# Side-chain swaps in a minibinder against a bacterial DUF86 protein

The target was a bacterial DUF86 domain-containing protein.

Target sequence: MLRDSATLLDMLKAARLAVEFREGMDKGAFLNDPKTQSAILHQLLVLGEAAKRLSQEFREQHQKILWKKITGMRDKLIHEYDNVDLDEVWKTARSDIPRLIKQLEPLAPSKEENEP

Starting binder sequence: SRAFSSAERRRSRRLQRAIFRLFKIKVEVWDAYWDLVDAGRATPETTRAYRRAMEIYLRRFGRLIEAAS

Backbone model:
Amino acid sequence: MLRDSATLLDMLKAARLAVEFREGMDKGAFLNDPKTQSAILHQLLVLGEAAKRLSQEFREQHQKILWKKITGMRDKLIHEYDNVDLDEVWKTARSDIPRLIKQLEPLAPSKEENEP
Amino acid sequence: SRAFSSAERRRSRRLQRAIFRLFKIKVEVWDAYWDLVDAGRATPETTRAYRRAMEIYLRRFGRLIEAAS
């Protein structure tokens, strides 16, 4: 479906940006950098929102991806932005997001299909 | 246990609010465009406008992060 392909590319863009913002940084630096914290949180919000907008059919066809974890992350971040667990955000950006990118890339359309 | 100053906390909250507002705008534009597509009312013109809006969103996000440096 055209919407699912466009949404998947939105997810990949947000996920890749989250990794880029974390790149070259250790956890101590991250915990002392509110700018980077905010940038990563924003991309995680975008990623989770996009996942909620994928069709149920698409999500059912790709159940190796933990869709509820991704959408639950978005819900938690929206409701608890002043009380965010930065250790969990760090772990997500360092480990979970790179793994998710590898899961999503085979599902993405080619580069010329990157546009809605 | 992490110690941010009061000024740093206020600056961080202002940045968070600006980025969250930008996120809400992005979602509203996304919803509006795909509602048009679902209704069969999207045109090449509206699709180009949507793509431009998403590019503008990314530039604004980048500028907000750079300004907070």
């Amino acid at each position: 479906m055209l919407r699912d392909s466009a949404t998947l590319l939105d997810m990949l863009k947000a996920a890749r940006l989250a990794v880029e913002f974390r790149e070259g940084m250790d956890k101590g630096a991250f915990l002392n950098d509110p700018k980077t914290q905010s940038a990563i949180l924003h991309q995680l919000l975008v990623l989770g929102e996009a996942a909620k907008r994928l069709s149920q059919e698409f999500r059912e066809q790709h159940q190796k991806i933990l869709w509820k974890k991704i959408t639950g992350m978005r819900d938690k971040l929206i409701h608890e932005y002043d009380n965010v667990d930065l250790d969990e955000v760090w772990k997500t950006a360092r480990s979970d997001i790179p793994r998710l990118i590898k899961q999503l890339e085979p599902l993405a359309p080619s580069k010329e299909e990157n546009e809605p | 246990s992490r110690a941010f100053s009061s000024a740093e906390r206020r600056r961080s909250r202002r940045l968070q609010r600006a980025i969250f507002r930008l996120f809400k705008i992005k979602v509203e534009v996304w919803d509006a465009y795909w509602d048009l597509v679902d209704a069969g009312r999207a045109t090449p013109e509206t699709t180009r406008a949507y793509r431009r809006a998403m590019e503008i969103y990314l530039r604004r996000f980048g500028r907000l992060i750079e300004a907070a440096s």

All structures and binding outcomes here are computed predictions, with no experimental measurements behind them.

## 1. R13V + F20K

Binder R13 had no stable partner, while F20 rested against target L45 and I78. The swaps left a weaker predicted binder, so the start remained the parent sequence. V13 found no partner either, K20 met target Y81, and hydrogen bonds to target H42 and K35 disappeared. Removing a ring from a hydrophobic patch was the likelier cause, though neither swap was tested alone.

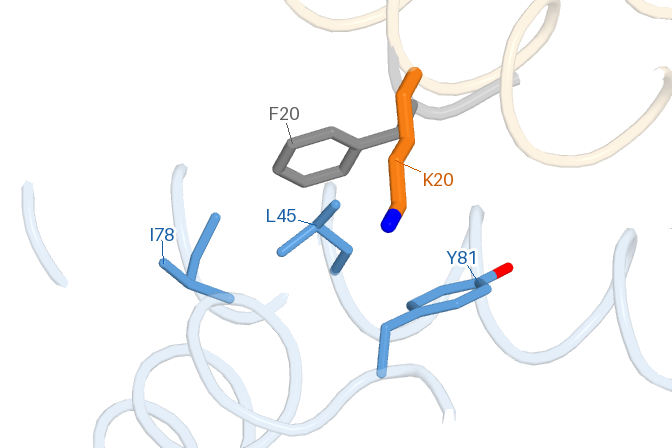
F20K beside target L45, I78 and Y81, with the old side chain gray, the new one orange and target residues blue. Throughout, dashed lines are the polar contacts of just the one model drawn; the text follows the consensus of the predictions, so the two can differ.

## 2. Q16T

Binder Q16 only grazed target S38 and L41. One would expect this variant to bind more weakly than the parent sequence, and it was dropped. T16 leaned on target Y81, and binder R17 gained a salt bridge to target D82. These added contacts did not explain the decline.

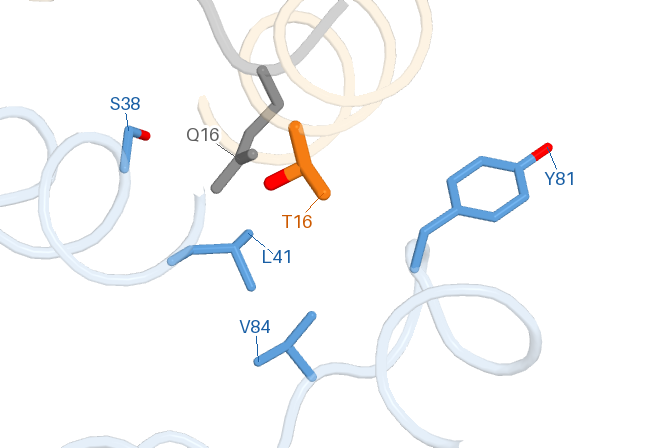
Q16T with target S38, L41, Y81 and V84.

## 3. I65P

I65, in the binder's second helix, lay against target K35 and A39. For predicted binding, I65P was severely detrimental and was discarded. No reliable bound arrangement emerged. Proline lacks the backbone hydrogen that a helix needs, so it probably distorted this segment.

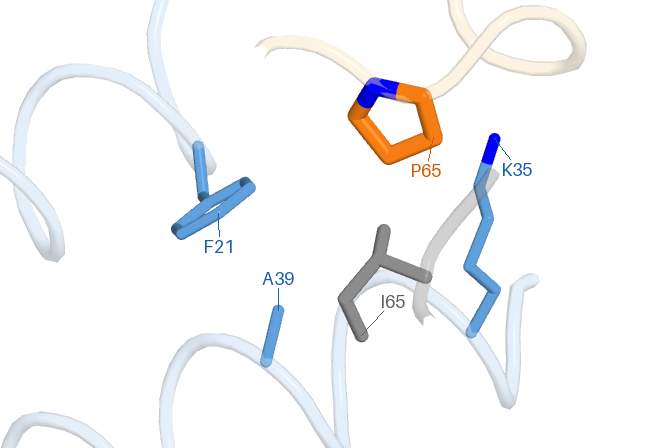
I65P laid onto the parent sequence's pose, near target F21, K35 and A39.

## 4. A68L

A68, near the end of the binder's second helix, touched target K35. A68L seemed to enhance modelled affinity, and this variant became the parent sequence. Leucine still met K35, plausibly covering more of its hydrocarbon stem. Binder D35 and E66 gained salt bridges to target R3 and K35, respectively, although the first helix gave up some contacts with target S38 and H42.

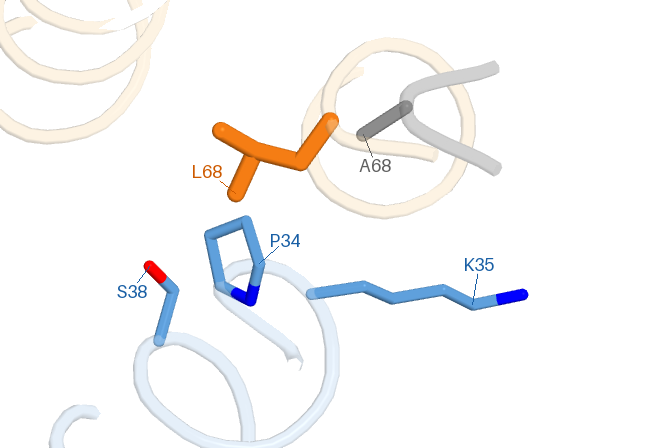
A68L beside target P34, K35 and S38.

## 5. Y57A + L68E

Binder Y57 pressed against target H42 and hydrogen-bonded to it, while L68 met target K35. The pair left a far weaker predicted binder and was rejected. The complex could not be modelled with confidence. Losing the tyrosine's ring and hydroxyl, replacing a nonpolar contact with a charge, or both could have been responsible.

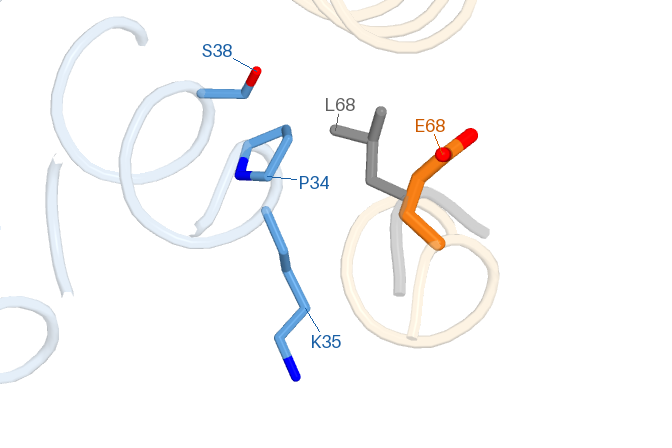
L68E beside target P34, K35 and S38.

## 6. W34P

W34, in the binder's first helix, covered target L2, R3 and A6. One would expect much weaker binding from this variant, so tryptophan stayed. The binder had no convincing placement on the target. Proline probably both removed a broad packing surface and disrupted the helix.

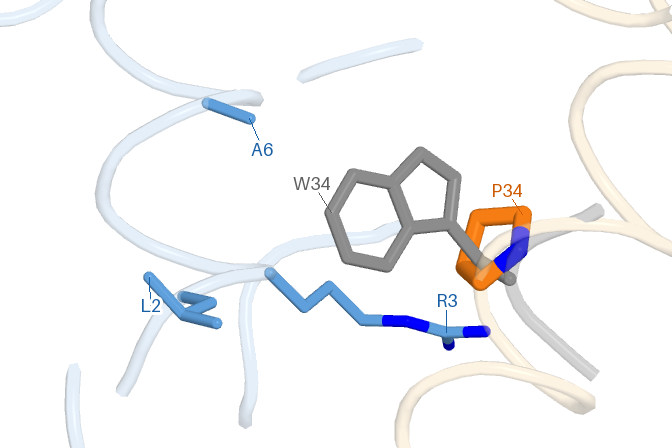
W34P laid onto the parent sequence's pose, near target L2, R3 and A6.

## 7. F23R + D35Q

Binder F23 sat among target L45, V46, E49 and I78, and D35 formed a salt bridge with target R3. As far as predicted binding went, the pair was highly detrimental and was set aside. No dependable complex emerged. Burying arginine in a mostly hydrophobic patch was a plausible cause, but removing the aspartate's charge may also have mattered.

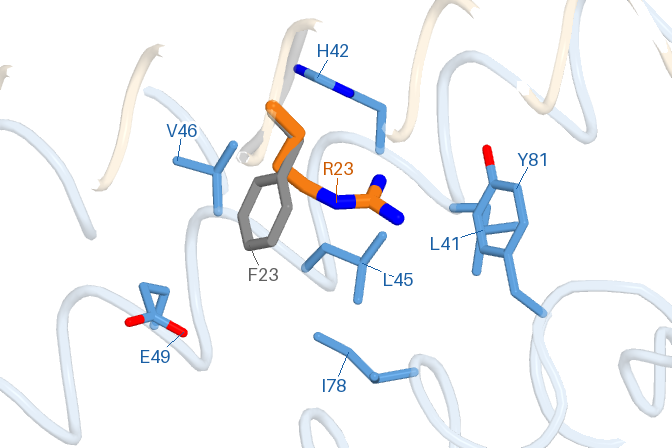
F23R laid onto the parent sequence's pose, among target L41, H42, L45, V46, E49, I78 and Y81.

## 8. F4Y

F4, in the binder's opening loop, had no persistent target contact in the parent sequence. F4Y seemed to leave computed affinity intact and was not carried forward. Tyrosine was equally unengaged, so its extra hydroxyl presumably had little to act on.

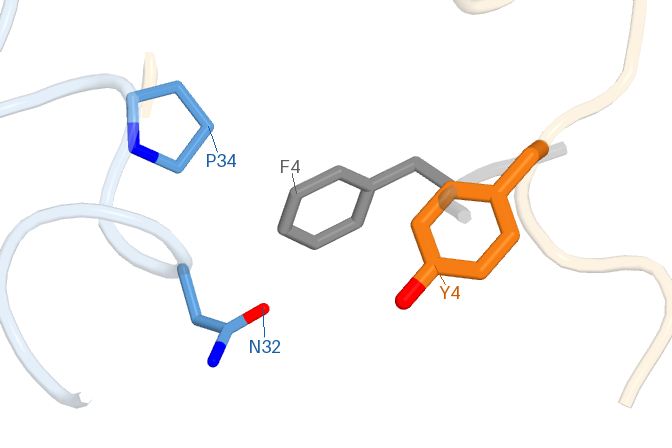
F4Y with target N32 and P34.

## 9. K26R + I65L

Binder K26 touched target V46, and I65 met target K35, S38 and A39. Together the swaps left a stronger predicted binder, and both entered the parent sequence. Each new residue kept the same partners, while binder L68 reached target P34 and binder S69 reached target K35. The second helix may have seated better, but neither swap could be credited alone.

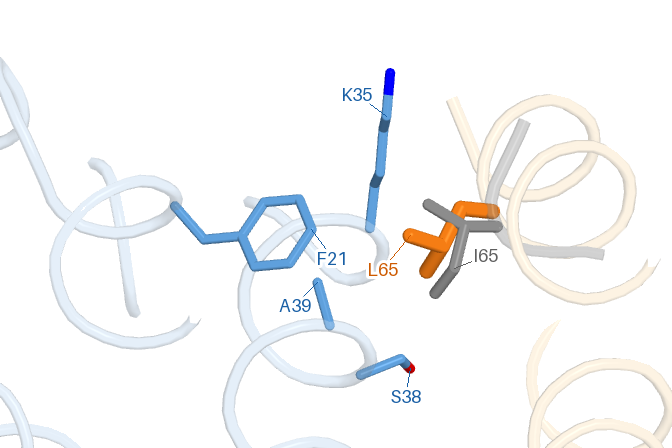
I65L among target F21, K35, S38 and A39.

## 10. F4M + Q16L

Binder F4 now touched target P34, and Q16 made a hydrogen bond to target S38 and a backbone hydrogen bond with target Y81. One would expect this variant to bind far more weakly, and it was dropped. M4 retained the proline contact, but L16 merely brushed its partners, and binder W34 lost target L2. The missing hydrogen bonds offered a likely explanation, though methionine could have contributed.

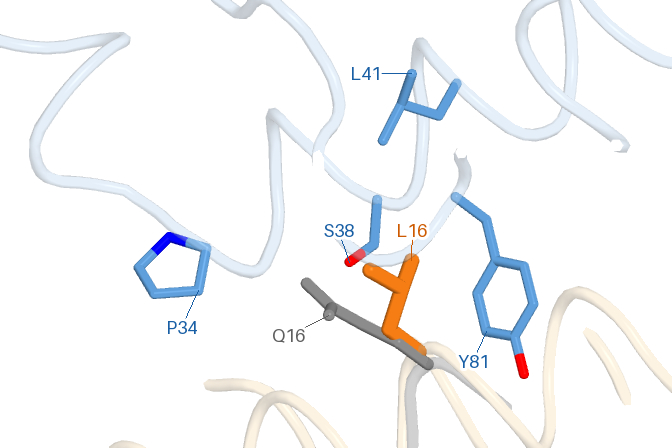
Q16L with target P34, S38, L41 and Y81.

## 11. S12I

S12, in the binder's first helix, scarcely reached target P34. For predicted binding, S12I was beneficial, and it joined the parent sequence. Isoleucine settled against P34, its larger, nonpolar side chain probably suiting the proline ring better than serine had.

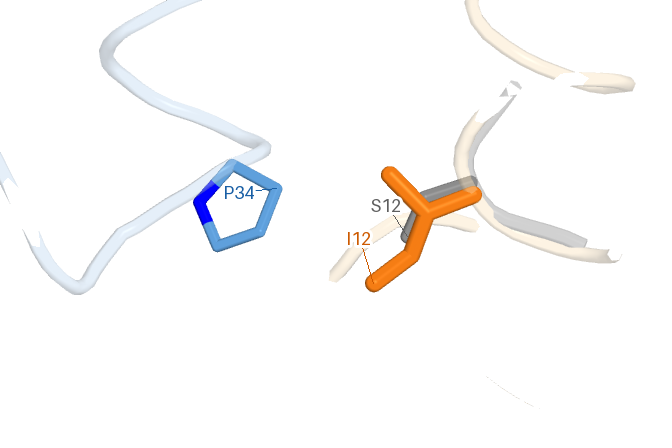
S12I beside target P34.

## 12. F61L

F61, in the binder's second helix, lay against target H42. F61L left an about equally good predicted binder, and the parent sequence stood. Leucine kept the contact, suggesting that nonpolar bulk sufficed here without an aromatic ring.

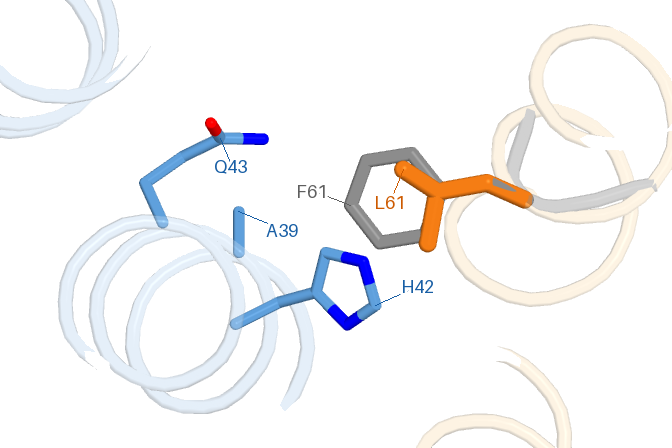
F61L with target A39, H42 and Q43.

## 13. W30E

Binder W30 rested on target R3 and R53 and hydrogen-bonded to target D10. One would expect this variant to bind about as tightly as the parent sequence, which was retained. E30 formed a salt bridge with R53 but sat near the like-charged D10, and binder R26 lost a salt bridge it had by then formed with D10. The gain and losses may have cancelled.

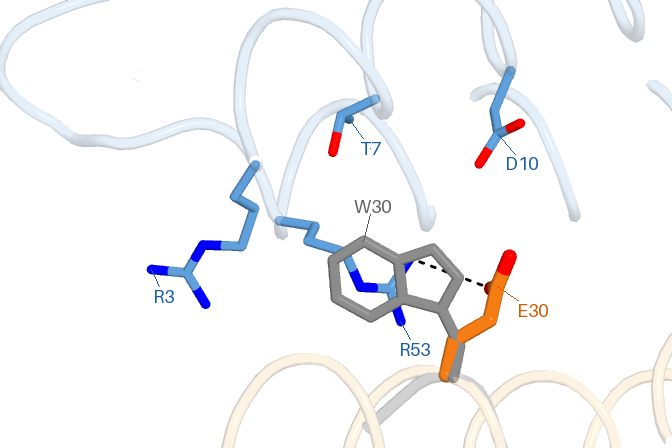
W30E among target R3, T7, D10 and R53.

## 14. S1Q + E66D

Binder S1 skimmed target N32, while E66 formed a salt bridge with target K35. The swaps seemed to leave modelled affinity intact and were not adopted. Q1 had no lasting partner, and D66 preserved the bridge, so the shorter acid apparently reached far enough.

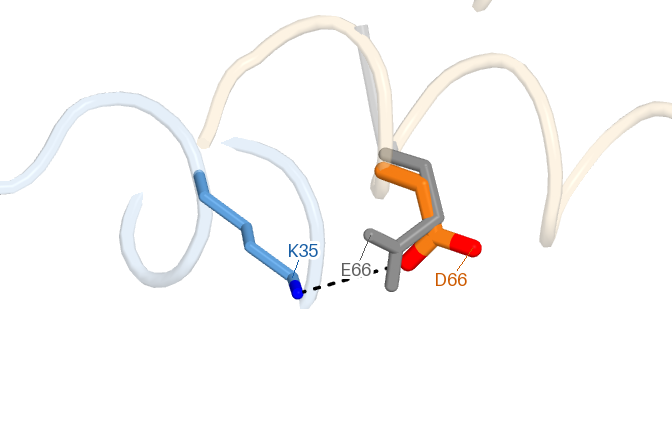
E66D beside target K35.

## 15. F20V

Binder F20 spanned target L45, I78 and Y81. As far as predicted binding went, F20V was strongly detrimental, so phenylalanine stayed. Valine kept I78 and Y81 but lost L45, and binder W30 lost its hydrogen bond to target D10. Lysine at this position had also lost L45, suggesting that the patch needed a large hydrophobic side chain.

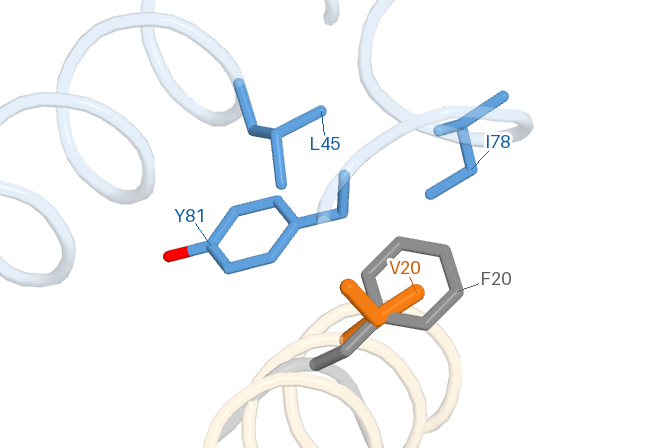
F20V beside target L45, I78 and Y81.

## 16. D38S

D38, in the binder's first helix, formed a salt bridge with target R3. D38S seemed to leave predicted affinity about unchanged and was not kept. Serine hardly reached R3, but binder D31 picked up a salt bridge to that arginine, which may have compensated.

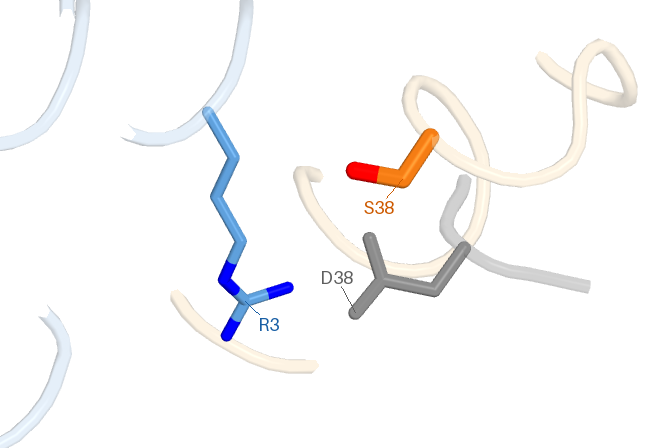
D38S beside target R3.

## The best design and what the target wants

The best design carried S12I + K26R + I65L + A68L and was predicted to bind far better than the start, with a confidently modelled interface.

Final binder sequence: SRAFSSAERRRIRRLQRAIFRLFKIRVEVWDAYWDLVDAGRATPETTRAYRRAMEIYLRRFGRLLEALS

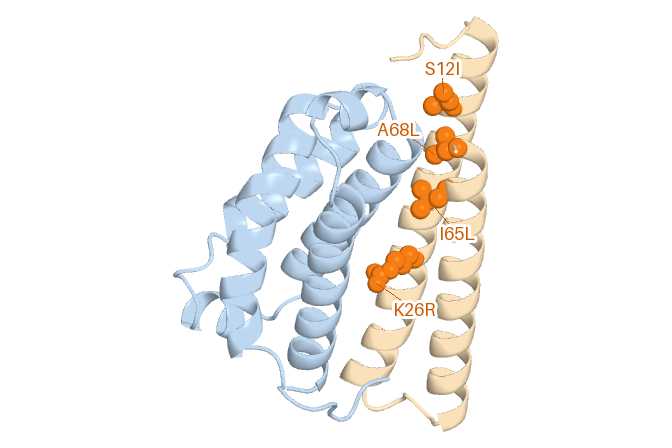
The whole final complex, with the target pale blue, the binder pale orange and side chains that differ from the start as orange spheres.

The predictions favored large hydrophobic residues against the target patch around L45 and I78, most clearly binder F20 and probably F23. They also favored aliphatic side chains near target P34 and K35: isoleucine at binder position 12 and leucine at 68 each helped alone, while L65 was tested only alongside R26. Binder W34 against the target's first residues, Q16 near target S38 and Y81, and Y57 on target H42 looked worth preserving, although W34 was replaced only by proline and Y57 only within a pair.

There was more freedom elsewhere in the binder. Position 61 accepted leucine, 66 a shorter acid, and 30 and 38 accepted swaps accompanied by alternative salt bridges to target arginines. The predictions argued against proline in either helix, small or positively charged side chains on the hydrophobic patch, and replacing glutamine at binder position 16.